User: The target is a plastocyanin/azurin family copper-binding protein from Pseudomonadota.

Target sequence: MLNKSITIFIAFLLSLSASANEMANVSIKKFEFIPKEITVKKGTKIRWTNNEKRQYHNVWFEEQGVPEPDYFFPEEYFEMEFNEVGTFPYRCGPHPKMTGVVIVTD

Starting nanobody, numbered sequentially: DVQLQASGGGSVQAGGSLRLSCVASQNISDMDWMGWYRQVPGSQRERVALILGTRPIYAGSVEGRFTISRDNAKNSIYLQMNNLKPEDSAVYYCRANYGDSYWGQGTQVTVSS

Folding the sequences together gives this model.
Amino acid sequence: MLNKSITIFIAFLLSLSASANEMANVSIKKFEFIPKEITVKKGTKIRWTNNEKRQYHNVWFEEQGVPEPDYFFPEEYFEMEFNEVGTFPYRCGPHPKMTGVVIVTD
Amino acid sequence: DVQLQASGGGSVQAGGSLRLSCVASQNISDMDWMGWYRQVPGSQRERVALILGTRPIYAGSVEGRFTISRDNAKNSIYLQMNNLKPEDSAVYYCRANYGDSYWGQGTQVTVSS
């Protein structure tokens, strides 16, 4: 592996881990979605994990016209699969300043 | 630091009932929230029931069959489990949030058909 330190091989592996055929992750801590903006390929499942100590949150794609979803508590998670190309802003319902965006590409 | 002691697990036939108890080492009136989780081997823990202030919140799979309650005088919460099903078999954990999250030792519930 070190003898084959061509950046292309490492970049390909990182790209596969980040976006390809696996789950992407968003962490929630200190009332923030981390990363605030995430770009994934169509077909990716994203997991939001609540890493707060006490606070419950949700992930609400309000601009898509969906009802506010249930809360998830510390050490719990919410998952969603993204099958359409586009830009999908979201927020926490109880915490309107907690915002994020999912960008889905081909 | 909060110590939690869960008890009341056991074996029961499908359709039966069990009552779990969790005793806390501090006043439960001071907790942010408390609840019951369960875990089947090979799976993550899932929330079963939680009391947020005075409001109970239930997983859909147990709503109508399970009832969470609290008794501040006994420093305890309870889970009344009625109409038990084989899929309710799990290790049940008490959880309390008081700044940080604290977990009790598990109590095994086994429901046989």

Reply: All structures and binding outcomes here are computed predictions, untested by experiment.

User: Would N97D with D100N be a predicted gain or loss for binding?

Reply: A loss. These changes move a negative charge along the binder's CDR3. Neither the start nor the variant has a reliable pose, so contacts cannot explain it. The start remains the running best.

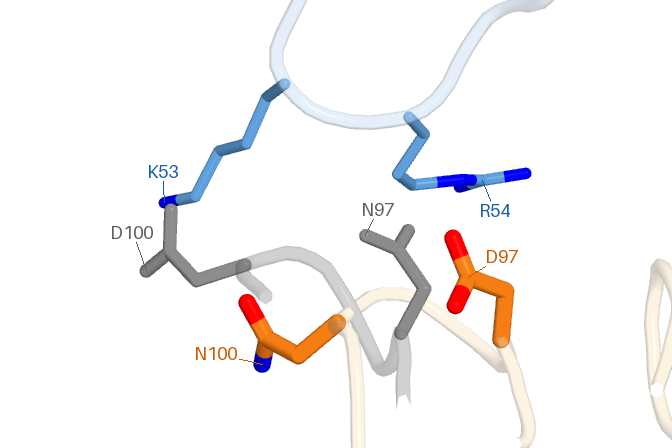
N97D and D100N near target Lys53 and Arg54, with old side chains gray, new ones orange and target residues blue. Here and below, any dashes link polar atoms that lie close in one sampled model; the text follows the consensus of the predictions, so the two can differ.

User: Does the D32S, R55K variant lose predicted affinity?

Reply: No, it gains affinity, and a defined pose emerges. Ser32 in CDR1 rests against target Arg54, while Lys55 in CDR2 makes no lasting contact. That suggests serine matters more, though neither change is isolated. Both enter the running best.

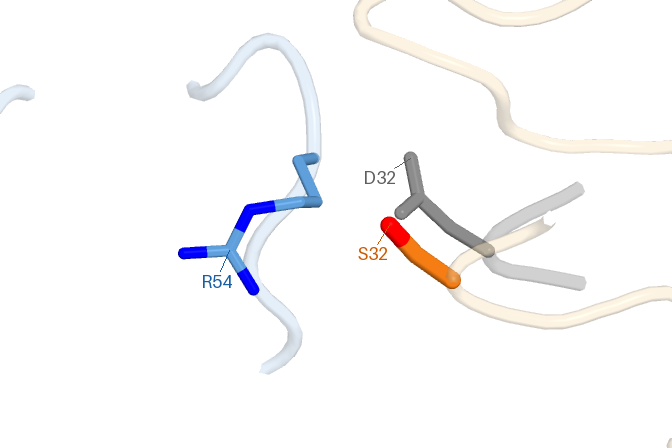
D32S beside target Arg54.

User: Is modelled binding gained or reduced with W33F and G99F?

Reply: Greatly reduced, with no dependable pose. In the running best, Trp33 in CDR1 hydrogen-bonds to the backbone of target Arg54 and lies against Phe73 and Pro74, while Gly99 in CDR3 grazes target Lys53. Phenylalanine cannot make that bond at 33 and may crowd the loop at 99. Both are dropped.

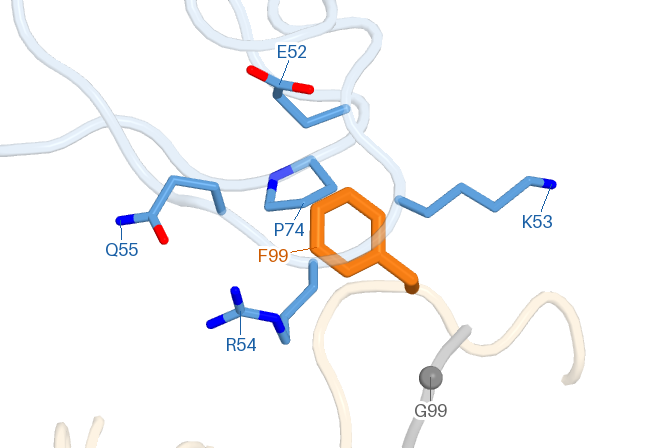
G99F laid onto the earlier design's pose, near target Lys53, Arg54 and Gln55.

User: What does L52H do to predicted affinity?

Reply: It reduces it sharply. Leu52 in CDR2 nestles against target Tyr56 and Tyr71, and with histidine the pose becomes uncertain. In this setting, the more polar ring may be a poor substitute for that greasy contact. Leucine stays.

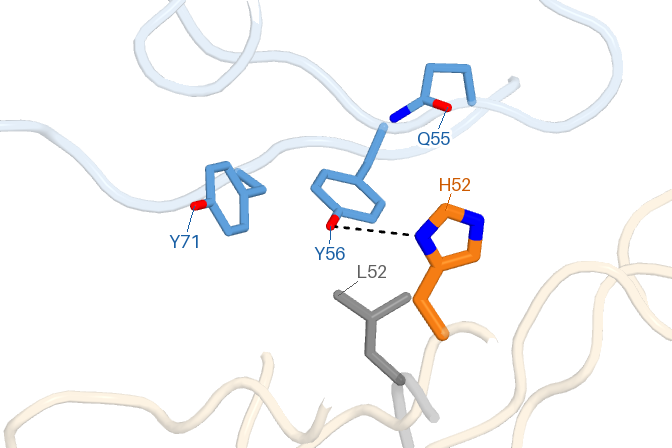
L52H beside target Gln55, Tyr56 and Tyr71.

User: Is the target expected to be bound less tightly after W33F, L52H and Y98D?

Reply: No, much more tightly, in a shifted pose. Phe33 keeps tryptophan's contacts with target Phe73 and Pro74. His52 now supplies the hydrogen bond to the target's Arg54 backbone and touches Tyr56 and Phe73. In CDR3, Tyr98 had no steady contact, whereas Asp98 bonds to Arg54 through its own backbone.

Elsewhere, binder Ser32 gains a hydrogen bond to Arg54, Ile57 meets target Tyr56, and Arg95 replaces Arg47 as the salt-bridge partner of target Glu76. Binder Asn97 loses its contact with Arg54.

W33F and L52H each appeared in a losing variant, so context matters. Histidine may work once the smaller Phe33 frees the backbone site, though Asp98 could also contribute. All three carry forward.

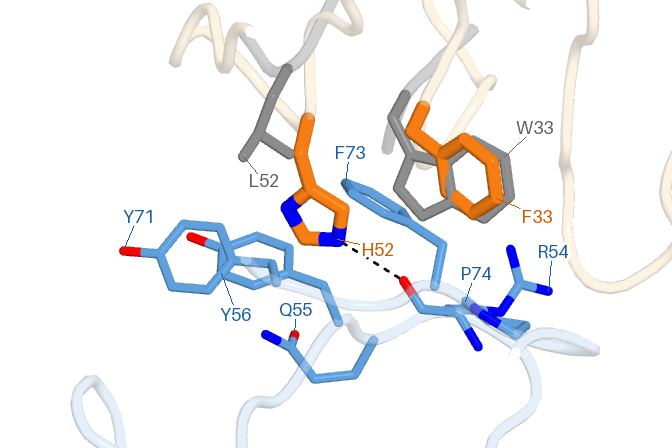
W33F and L52H among target Arg54, Tyr56, Tyr71, Phe73 and Pro74.

User: Would M34I be a gain or a loss in the model?

Reply: Neither one. Both methionine and isoleucine at this CDR1 position lack stable contact with the target, which probably explains it. Met34 stays.

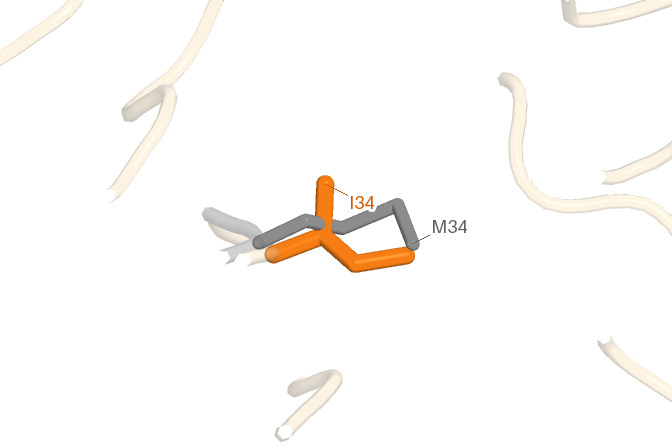
M34I, with no target residue close enough to draw.

User: Does the I28V variant lose predicted affinity?

Reply: No, affinity is about the same. Neither side chain at this CDR1 position engages the target. Binder Tyr37 stops pressing on target Glu76, at no evident cost. The running best keeps Ile28.

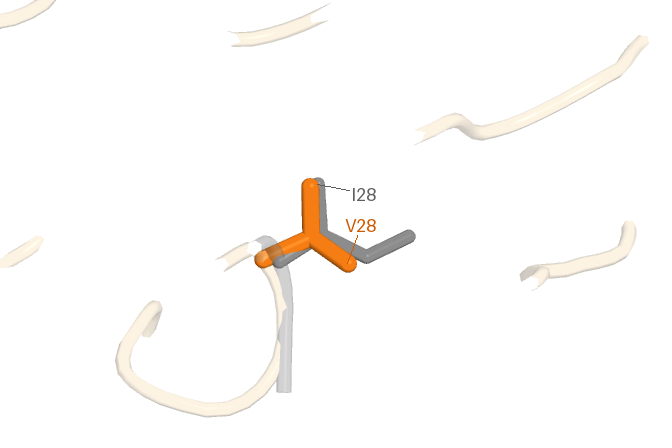
I28V, with no target residue near enough to show.

User: Is computed binding gained or reduced with F33L and I57R?

Reply: Heavily reduced, with no trustworthy pose. Phe33 covers target Phe73 and Pro74, and Ile57 in CDR2 lies against target Tyr56 and Tyr71. Leucine gives up the flat ring and arginine brings charge into a hydrophobic contact. Either could be responsible, and neither is kept.

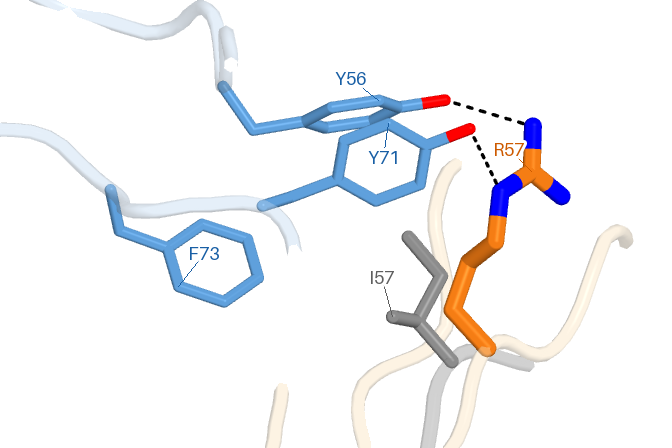
I57R facing target Tyr56, Tyr71 and Phe73.

User: What do F33Y and D100W do to predicted affinity?

Reply: They lower it greatly, and the pose is unresolved. Tyrosine adds a hydroxyl where Phe33 meets target Phe73 and Pro74. Tryptophan replaces CDR3's Asp100, which only brushes target Lys53 but may offer a helpful opposite charge. Their effects cannot be separated, and both are discarded.

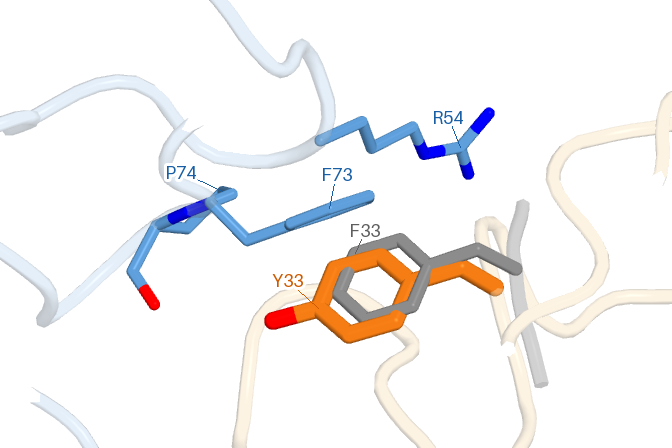
F33Y beside target Arg54, Phe73 and Pro74.

User: Is the target expected to be bound less tightly after L50A?

Reply: No, more tightly. Alanine at this CDR2 position still touches target Phe73, as leucine did. Binder Ile57 now reaches Phe73 too, and Arg47 regains its salt bridge with target Glu76. The smaller side chain plausibly lets its neighbors settle closer. Ala50 joins the running best.

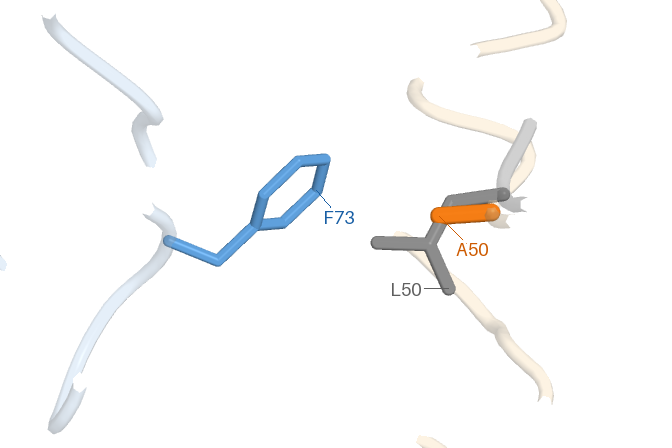
L50A beside target Phe73.

User: Would S32E, A50F and G99E together be a predicted gain or loss?

Reply: A large loss, leaving no credible pose. Ser32 hydrogen-bonds to target Arg54, Ala50 sits against Phe73, and Gly99 skims Lys53 and Arg54. Glutamates might seem suited to those positive residues, but every change enlarges a small residue, so crowding is a possible cause. None is adopted.

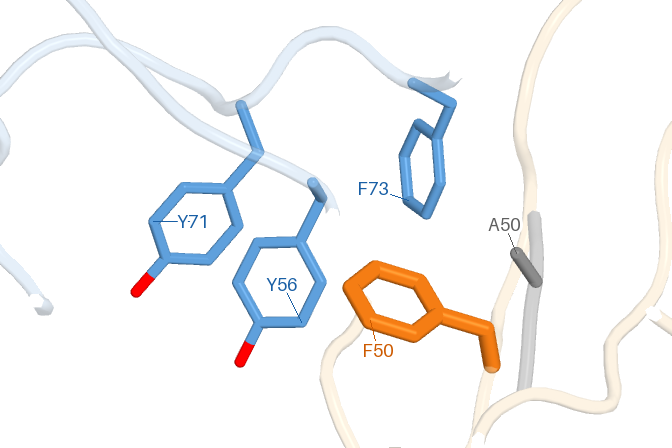
A50F near target Tyr56, Tyr71 and Phe73.

User: Does the S32N, F33R, R95A variant lose modelled affinity?

Reply: Yes, a great deal, and its placement is uncertain. The changes alter Ser32's bonding group and put charge where Phe33 meets target Phe73 and Pro74. They also remove CDR3's Arg95, which in the running best bonds to the Pro74 backbone and forms a salt bridge with target Glu75. Any of these could hurt, and none is kept.

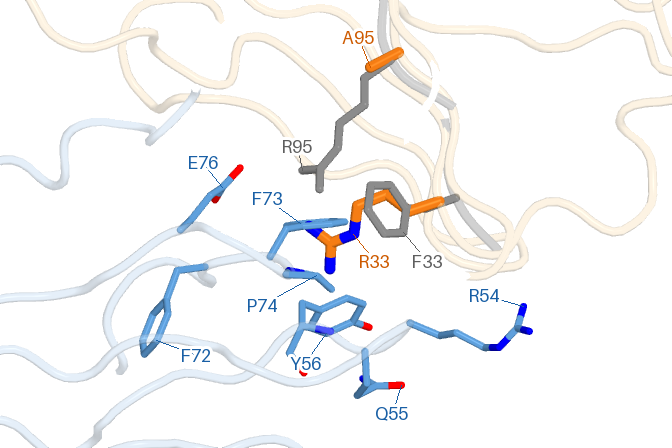
F33R and R95A laid onto the earlier design's pose, near target Arg54, Phe73, Pro74 and Glu76.

User: Is predicted binding gained or reduced with G99P?

Reply: Reduced. Proline makes firmer contact with target Lys53 than glycine does, and binder Asp98 gains a salt bridge with target Arg54. However, the hydrogen bonds to Arg54 from Ser32 and the Asp98 backbone disappear. Proline's rigidity may bend the loop away from that arrangement. Gly99 stays.

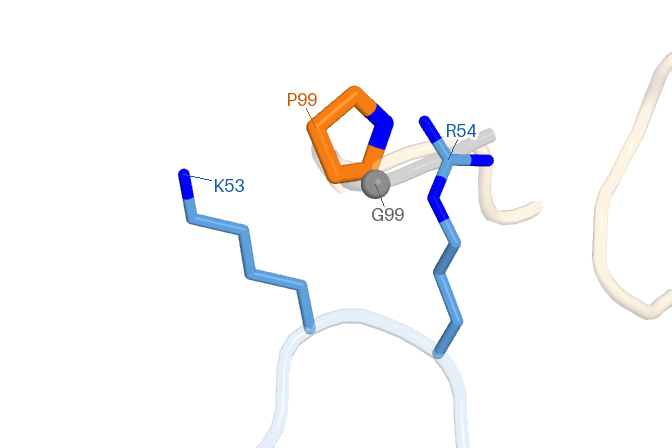
G99P beside target Lys53 and Arg54.

User: What do A50Q, I57V and N97S do to computed affinity?

Reply: They cut it sharply, and no clear pose remains. Glutamine adds polar bulk where Ala50 meets target Phe73. Valine shortens Ile57, which spans target Tyr56, Tyr71 and Phe73. Serine may not reproduce Asn97's hydrogen bond to the backbone of target Lys53. The cause is not isolated, and the running best stands.

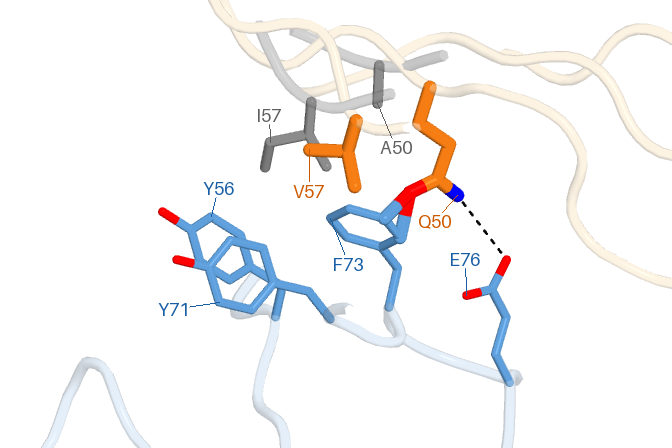
I57V and A50Q near target Tyr56, Tyr71, Phe73 and Glu76.

User: Is the target expected to be bound less tightly after F33G and D100W?

Reply: Yes, far less tightly, without a reliable pose. Glycine removes the ring that covers target Phe73 and Pro74, and tryptophan again displaces Asp100 near target Lys53. D100W also accompanied F33Y, so it could underlie both losses. Neither change is kept.

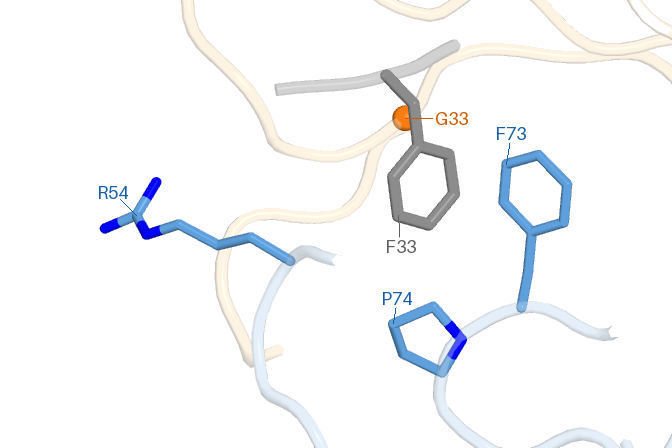
F33G laid onto the earlier design's pose, near target Arg54, Phe73 and Pro74.

User: Would K55R with S101Y be a predicted gain or loss?

Reply: A large loss. Lys55 only grazes target Tyr56, and arginine there holds no contact. In CDR3, Ser101 lightly touches target Glu75, whereas Tyr101 lies against Arg54, Phe73 and Pro74. The pose shifts, giving binder Gly99 a backbone hydrogen bond and Asp100 a salt bridge to Arg54, but Ser32 loses Arg54 and Phe33 loses Pro74. Tyrosine may compete with CDR1 for that surface, though it is not tested alone. Both changes are dropped.

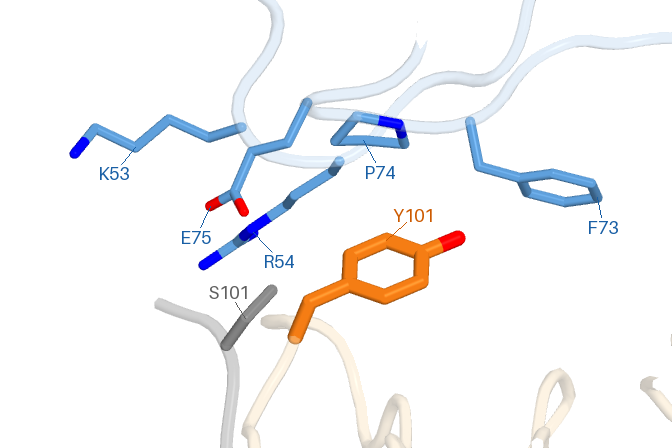
S101Y near target Lys53, Arg54, Phe73, Pro74 and Glu75.

User: Which design is best overall, and what does this target want?

Reply: The best carries D32S, W33F, L50A, L52H, R55K and Y98D. It is predicted to bind far better than the start, with moderate confidence in its interface.

Final sequence: DVQLQASGGGSVQAGGSLRLSCVASQNISDMSFMGWYRQVPGSQRERVAAIHGTKPIYAGSVEGRFTISRDNAKNSIYLQMNNLKPEDSAVYYCRANDGDSYWGQGTQVTVSS

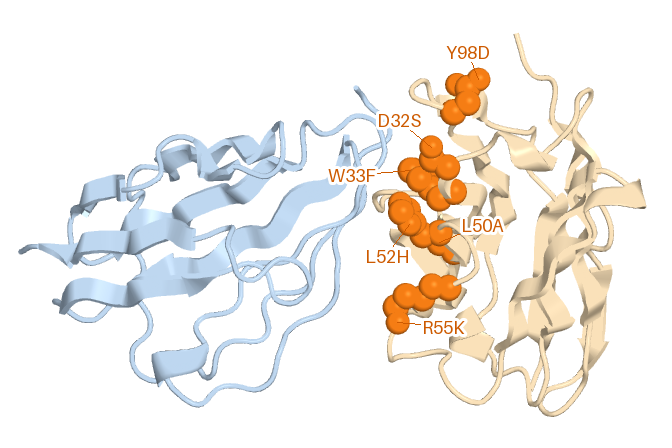
The final complex, with the target pale blue, the binder pale orange and side chains that differ from the start as orange spheres.

The predictions favor close packing on the target's Tyr56, Tyr71, Phe73 and Pro74. The binder supplies an aromatic Phe33, a small Ala50, a hydrophobic Ile57 and a hydrogen-bonding His52, which helps only in combination with Phe33 and Asp98.

They also favor hydrogen bonds around target Lys53 and Arg54, from binder Ser32, His52, Asn97 and the Asp98 backbone, with a flexible Gly99 alongside. The target's acidic Glu75 and Glu76 pair with binder Arg95 and Arg47, while framework Tyr37 and Gln44 hydrogen-bond to target Glu76 and Tyr77.

Conservative changes at binder positions 28 and 34 make little difference. The predictions disfavor proline at 99 and, less certainly because those changes come in groups, bulk at 50 or 99 to 101, charge at 33 or 57, and the loss of Arg95.